Antibody Fv variants against a HipA N-terminal subdomain 1 domain-containing protein

The target was a HipA N-terminal subdomain 1 domain-containing protein from Gammaproteobacteria.

Target sequence: MSEVLAVANVFMSGQLAGQLTRCKTTYTFQYDKDYISNKGIPLSYSLPLQHQTFSNDALFPYFTGLLSEGWLLDLQSKTQHIDKNDAFTLLVKNGHDLAGAITIELSNLPEKIR

Starting Fv (VH and VL, each numbered sequentially): VH: QVQLQESGPGLVKPSETLSLTCTVSGFSVTDDEQHWVRQAPGKGLEWLGVIFQDGDTGYNTPFTSRLTISVDTSKNQFSLKLSSVTAADTAVYYCARFDTNGRFHWGQGTLVTVSS VL: EIVLTQSPDFQSVTPKEKVTITCRASQSVSHNLHWYQQKPDQSPKLLIKHIATLISGIPSRFSGSGSGTDFTLTINSLEAEDAATYYCQQTKSLPGTFGQGTKLEIK

Predicted starting complex, target first:
Amino acid sequence: MSEVLAVANVFMSGQLAGQLTRCKTTYTFQYDKDYISNKGIPLSYSLPLQHQTFSNDALFPYFTGLLSEGWLLDLQSKTQHIDKNDAFTLLVKNGHDLAGAITIELSNLPEKIR
Amino acid sequence: QVQLQESGPGLVKPSETLSLTCTVSGFSVTDDEQHWVRQAPGKGLEWLGVIFQDGDTGYNTPFTSRLTISVDTSKNQFSLKLSSVTAADTAVYYCARFDTNGRFHWGQGTLVTVSS
Amino acid sequence: EIVLTQSPDFQSVTPKEKVTITCRASQSVSHNLHWYQQKPDQSPKLLIKHIATLISGIPSRFSGSGSGTDFTLTINSLEAEDAATYYCQQTKSLPGTFGQGTKLEIK
């Protein structure tokens, strides 16, 4: 398995929907077990509810579609000092201001890692 | 199925060292964070400390001078040593695993009484 | 260290009534707030994780809400089996502290 670089918790309407993981060469997404058991709404047609982990070489299109576009994306990139092609970092940094009732936060244990 | 089982002496004399072991099955002790929590009779839950996947530890402030958490990967166990105990250390001691989904998995707990 | 303060410390309640327990954090814990139920001589049992996510197998009468520093556990129609002590816990930062507990008893 590729080295894990960051893990983010994905919340749909206040419910923990799953975890989005950035690895060295891939991205993975896994729905939370309790979210599935509670019959939560799938994030997207391309991310149906399932227990198996999704894997992709690039950030899943659903998540890149949550980002700001055009002028606002440029503003965020400049003011936050993040490459506008670094979709994952922009997604997490702006995780409380996303479309679609989605909130994204880096997973816990920041004290140890920092 | 993940299981955690505390073991150790139920009675410890004041000023001595309380020593407990948690045996883990269903996962490797190095896969996740391993925690110790205690509960004095009739009182609330008190977090004691953690050992991380890489062997680093973190201890709650009142315990930094007395607490040691360690791991034995060959036995799939982790342990707690609390030195210089007093009657105030009488409690049920729980080992717990904090998984990557943010859930604690608790052992059944073991009562340790500190008494002369 | 993040201090969690629960309210009330104790409540005597009638079955089928709505019960509300609050937890206030000394600083923001974002979504890292969890609720446990503990019955006498038992390990704590996780009810709700990350403010509002109900654990599978927990009855739907339990719900959680709140944000940042102010959180609520609600039991919409209390049952006799819900008599227990309830704890909030934060896992935003170490030490992963607990509230002091709220004891519910049946009238």

All structures and binding outcomes described here were predicted by computation, and none came from an assay.

Step 1. With F changed to D at VH position 52, predicted binding was stronger than in the starting sequence. In CDR-H2, the phenylalanine had rested against target K112, which the aspartate only grazed. Two salt bridges also disappeared, VH D56 to target K112 and VH R103 to target D34. An acidic group may suit the surroundings of a lysine better than an aromatic ring, but the contacts did not explain the gain. This variant became the parent sequence.

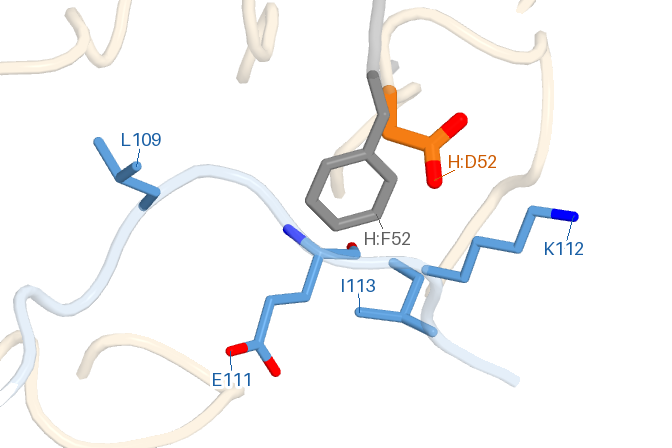
F to D at VH position 52 near target K112 and I113, with the old side chain gray, the new one orange and target residues blue. In every panel, a dashed line is a polar contact in that particular model; the description keeps to bonds found in a majority of the models.

Step 2. Changing R to K at VH position 103 had essentially no effect on predicted binding. This CDR-H3 arginine had been in marginal contact with target D34, whereas the lysine lay near target K33. Bringing two positive charges together carried no evident cost here, and the parent sequence kept its arginine.

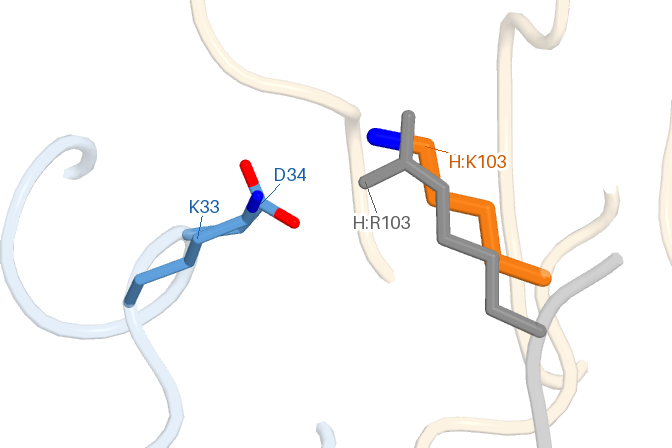
R to K at VH position 103, with target K33 and D34.

Step 3. The N to D substitution at VL position 32 was neutral for predicted affinity. Either residue at this CDR-L1 site only brushed target N108, so the added negative charge apparently had little to act on. The change was not carried forward.

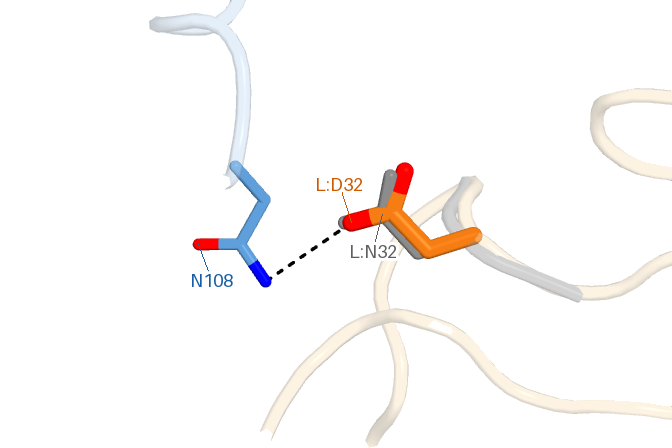
N to D at VL position 32, beside target N108.

Step 4. When VH was changed from Q to L at position 53, T to I at position 57 and F to V at position 98, the Fv was expected to bind far less strongly. In the parent sequence, VH Q53 had no consistent target contact, VH T57 lightly touched target I113 and R114, and VH F98 just reached target P110. The variant could not be placed reliably on the target, so its contacts were unknown. Losing the ring at VH 98 may have unsettled CDR-H3, but the two CDR-H2 changes could also have been responsible. All three were dropped.

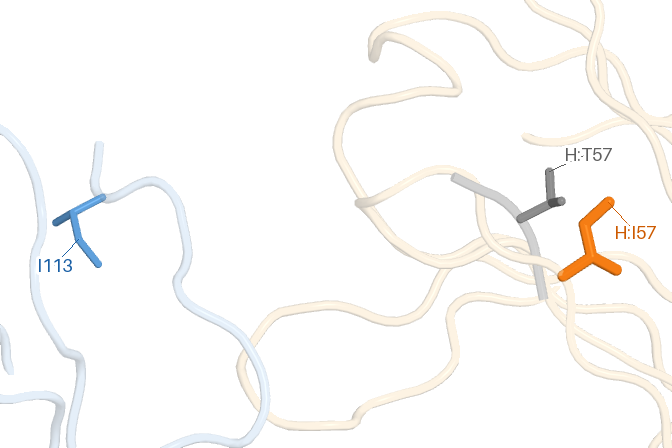
T to I at VH position 57, with target I113.

Step 5. Per the model, N to W at VH position 101 probably enhanced recognition of the target. The CDR-H3 asparagine had made only glancing contact with target Q19. The tryptophan lay across target L16, G18, Q19, Q30 and D32, all in strands. Its broad, flat ring likely helped by covering a surface that the small amide could not reach. This variant became the parent sequence.

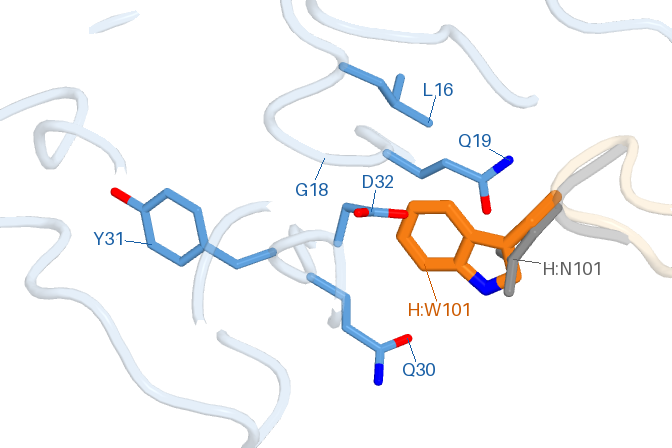
N to W at VH position 101, with target L16, G18, Q19, Q30 and D32.

Step 6. Predicted affinity stayed about the same for T to S at VH position 100. Both residues hydrogen-bonded to target Q19 through the CDR-H3 backbone, an interaction that did not need the threonine methyl group. The salt bridge from VH R103 to target D34 reappeared without a net gain, and threonine was retained.

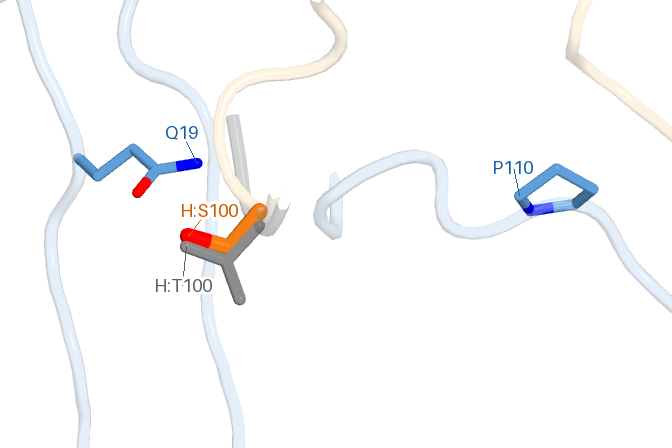
T to S at VH position 100, with target Q19 and P110.

Step 7. In the variant with D to N at VH position 52, modelled binding was about as strong as in the parent sequence. In that parent, the aspartate hydrogen-bonded to the backbone of target I113, while the asparagine merely skimmed target K112. Neither that bond nor the negative charge seemed essential, which suggested that step 1 had owed more to a small polar side chain than to charge attraction. Aspartate stayed.

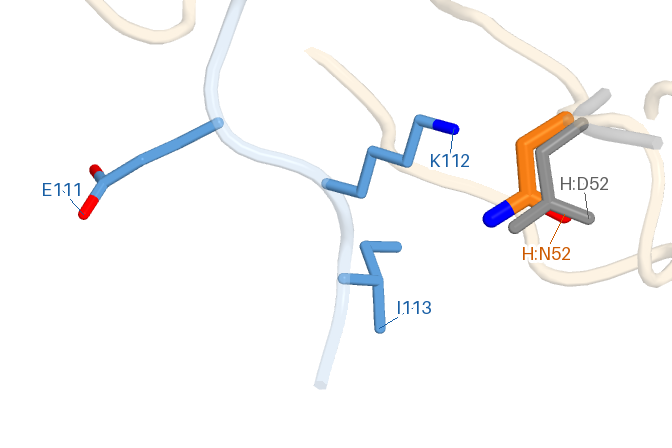
D to N at VH position 52, with target E111, K112 and I113.

Step 8. Changing T to S at VL position 53 was favorable for predicted binding. The CDR-L2 threonine had hydrogen-bonded to the backbone of target L16 and also packed against that residue. Serine kept the bond and gave up the packing. Removing the methyl group may have let the hydroxyl settle more easily in a tight space, though no new contact accounted for the gain. The serine entered the parent sequence.

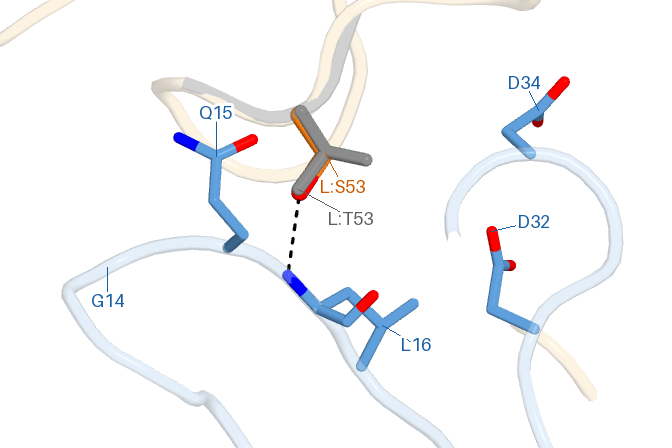
T to S at VL position 53, with target Q15, L16, D32 and D34.

Step 9. The combined VL substitutions L to T at position 54, S to F at position 56 and G to F at position 96 enhanced predicted affinity. In CDR-L2, L54 had offered a backbone hydrogen bond to target N38, whereas T54 bonded to target Q15 and N38 through both backbone and side chain. VL F56 kept the serine's backbone bond to target D34 but leaned on target S37 instead of D34. In CDR-L3, F96 reached target P110, where glycine had made no lasting contact. VH D52 meanwhile lost its packing against target K112. This step alone could not assign credit, and all three changes passed into the parent sequence.

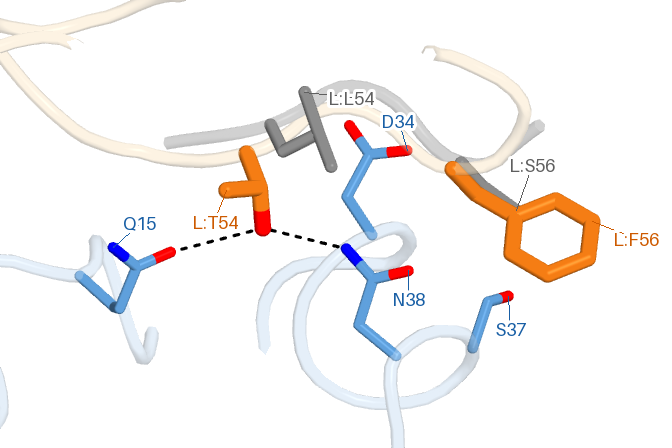
L to T at VL position 54 and S to F at VL position 56, with target Q15, D34, S37 and N38.

Step 10. When H was changed to Y at VL position 50, the Fv was expected to bind about as strongly as before. The CDR-L2 histidine sat against target F11, and the larger tyrosine covered both F11 and L16. VL K92 also gained a backbone hydrogen bond to target N108. The extra contacts brought no clear benefit, so either ring appeared adequate. Histidine was kept.

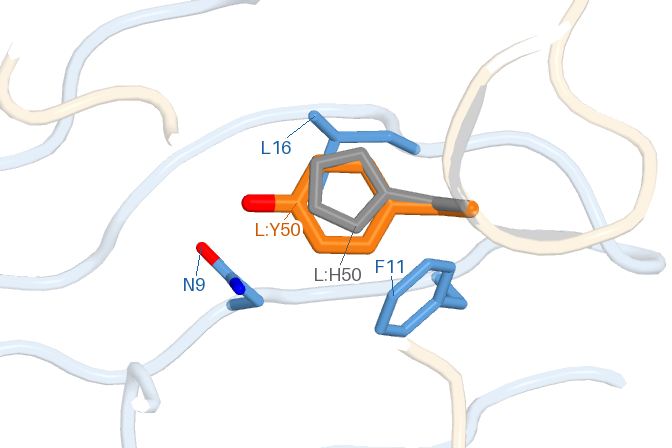
H to Y at VL position 50, with target N9, F11 and L16.

Step 11. Per the model, E to H at VH position 33 probably left recognition of the target intact. The CDR-H1 glutamate had been at the fringe of target P110 and E111, and histidine packed more closely on P110. The backbone bond from VL K92 to target N108 appeared here too. These additions seemed to matter little, and the parent sequence was unchanged.

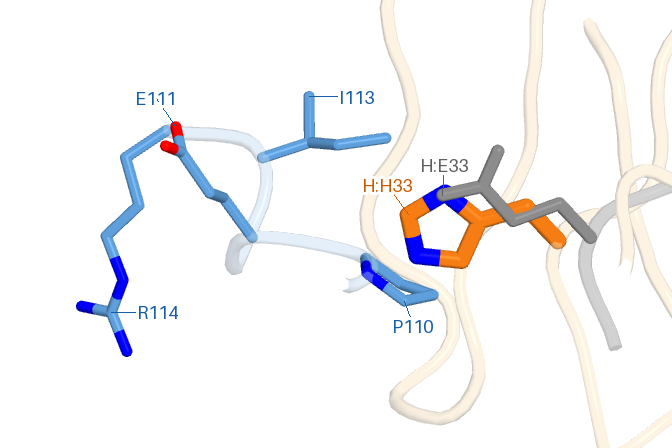
E to H at VH position 33, with target P110 and E111.

Step 12. Predicted affinity held roughly level for T to L at VL position 54, which restored the starting residue. Leucine kept the backbone bond to target N38 but lost the side-chain bond to it and the bonds to target Q15. VL H50 gained packing against target L16, and VL I55 lost its packing against target D34. The threonine's extra bonds thus appeared dispensable, pointing to VL F56, VL F96 or both as the likely source of the gain in step 9. The parent sequence retained threonine.

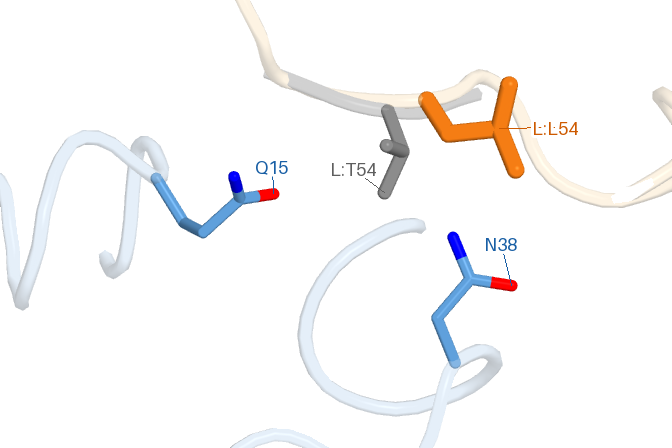
T to L at VL position 54, with target Q15 and N38.

Step 13. In the variant with T to R at VH position 100, computed binding about matched that of the parent sequence. Arginine preserved the backbone bond to target Q19 and added side-chain hydrogen bonds to target Q19 and Q30, while neighboring VH W101 lost its packing against target L16. That loss, or the cost of ordering a long flexible side chain, may have offset the new bonds. The change was not kept.

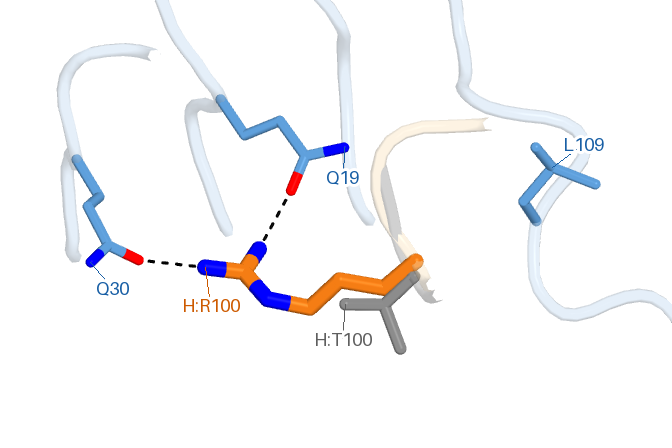
T to R at VH position 100, with target Q19, Q30 and L109.

Step 14. Changing I to H at VL position 55 was strongly unfavorable for predicted binding. Isoleucine had packed against target D34, and histidine did the same while adding a hydrogen bond to it. Next door, VL T54 lost its bonds to target Q15 and its side-chain bond to target N38. The same bonds had been lost harmlessly in step 12, so they could hardly explain the drop alone. Histidine may instead have disturbed how CDR-L2 sat on the target. Isoleucine stayed.

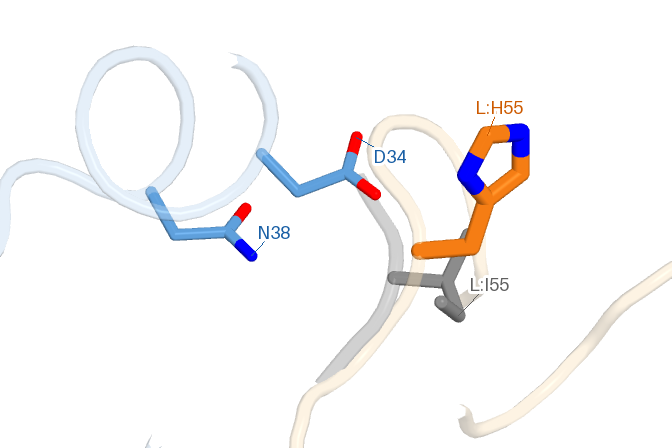
I to H at VL position 55, with target D34 and N38.

Step 15. The S to D substitution at VL position 30 made little difference to predicted affinity. The CDR-L1 serine had only slight contact with target E105 in the parent sequence, and aspartate placed a negative charge close to that glutamate. Solvent may have screened the repulsion. The change was not carried forward.

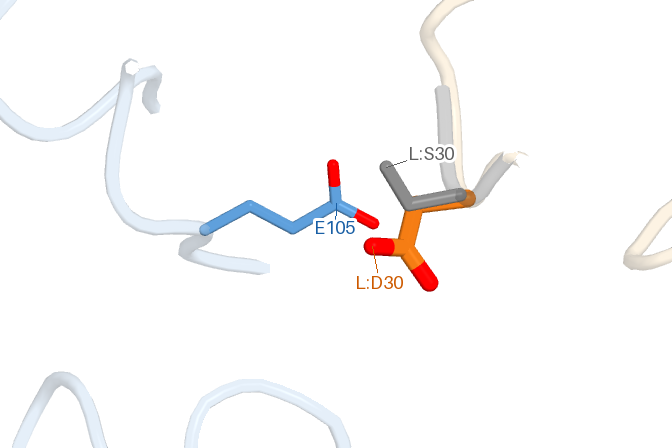
S to D at VL position 30, beside target E105.

Step 16. With D changed to E at VH position 52, R to M at VH position 103 and S to M at VL position 53, the Fv was expected to bind much less strongly. In the parent sequence, VH D52 grazed target K112, VH R103 formed a salt bridge with target D34, and VL S53 bonded to the backbone of target L16. No dependable structure of the variant complex emerged. Methionine could supply neither the arginine's charge nor the serine's hydroxyl, and may have crowded VL 53, but the three effects could not be separated. None of the changes was kept.

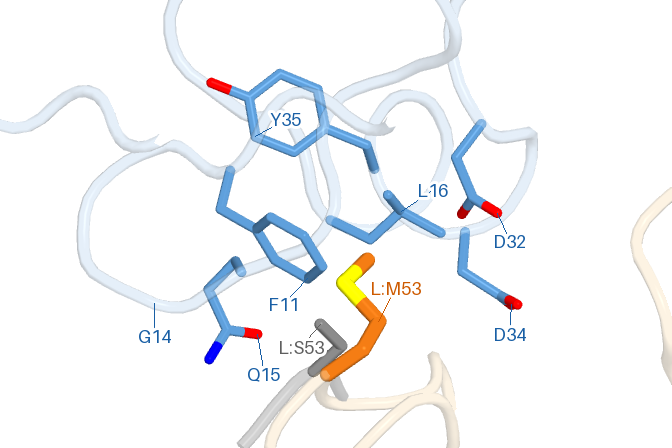
S to M at VL position 53, with target F11, Q15, L16, D32 and D34.

Step 17. Per the model, the VH changes D to N at position 52, T to M at position 100 and W to H at position 101 probably impaired recognition, and by a wide margin. The faint contact at VH 52 moved from target K112 to I113, and VH M100 kept the backbone bond to target Q19. VH H101 packed against and hydrogen-bonded to Q19, but gave up the tryptophan's coverage of target L16, G18, Q30 and D32. Asparagine at VH 52 and other residues at VH 100 had been tolerated, so losing the tryptophan was the likeliest cause, although it was not isolated here. The parent sequence was unchanged.

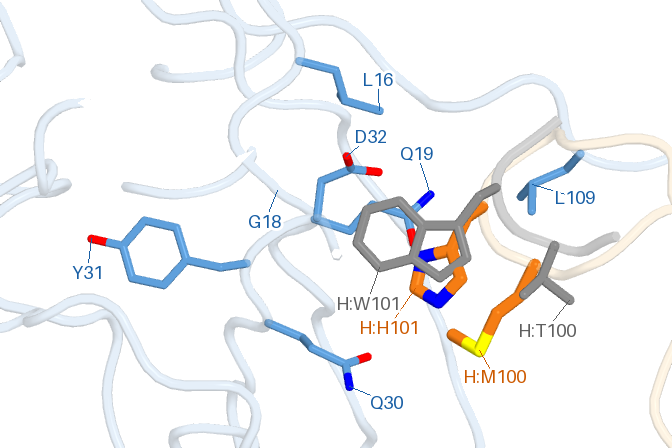
W to H at VH position 101 and T to M at VH position 100, with target L16, G18, Q19, Q30 and D32.

The best design overall was the one from step 9, with a confidently modelled interface and far better predicted binding than the start. In VH it carried F to D at position 52 and N to W at position 101. In VL it carried T to S at position 53, L to T at position 54, S to F at position 56 and G to F at position 96.

Final Fv: VH: QVQLQESGPGLVKPSETLSLTCTVSGFSVTDDEQHWVRQAPGKGLEWLGVIDQDGDTGYNTPFTSRLTISVDTSKNQFSLKLSSVTAADTAVYYCARFDTWGRFHWGQGTLVTVSS VL: EIVLTQSPDFQSVTPKEKVTITCRASQSVSHNLHWYQQKPDQSPKLLIKHIASTIFGIPSRFSGSGSGTDFTLTINSLEAEDAATYYCQQTKSLPFTFGQGTKLEIK

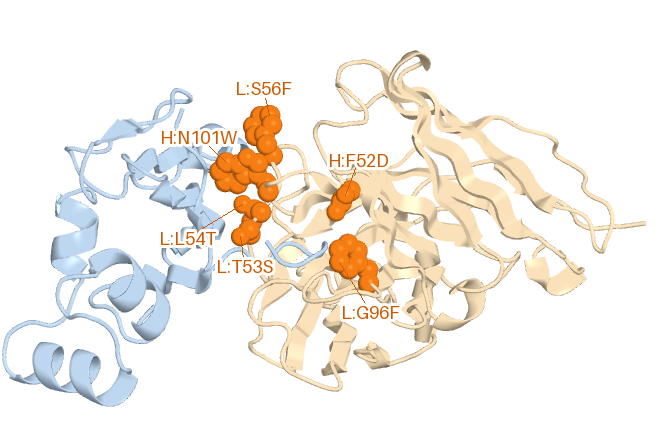
The whole final complex, with the target pale blue, the Fv pale orange and side chains that differ from the start as orange spheres.

Against this target, the predictions favored an interface carried largely by CDR-H3 and CDR-L2. In VH, they favored tryptophan at position 101 to cover the target strands around Q19, and a small polar residue, D or N, at position 52. VH 100 bonded through its backbone and accepted T, S or R. In VL, they favored a small hydroxyl side chain at position 53, isoleucine over histidine at 55, and phenylalanine at 56, 96 or both, facing target S37 and P110 respectively. VL 50 accepted H or Y against target F11, and VL 54 accepted T or L.

The final model also paired VL K49 with target D32 and D34, VL H31 with target F11 and E105, and VH D56 with target K112, though these positions were never varied. VH R103 bridged to target D34, and lysine had been tolerated there in an earlier parent sequence.

The predictions argued against histidine at VL 55 and phenylalanine at VH 52. On the less direct evidence of combined changes, they also discouraged shrinking VH W101 or VH F98 and placing a long side chain at VL 53. An added hydrogen bond was not by itself a dependable route to higher predicted affinity.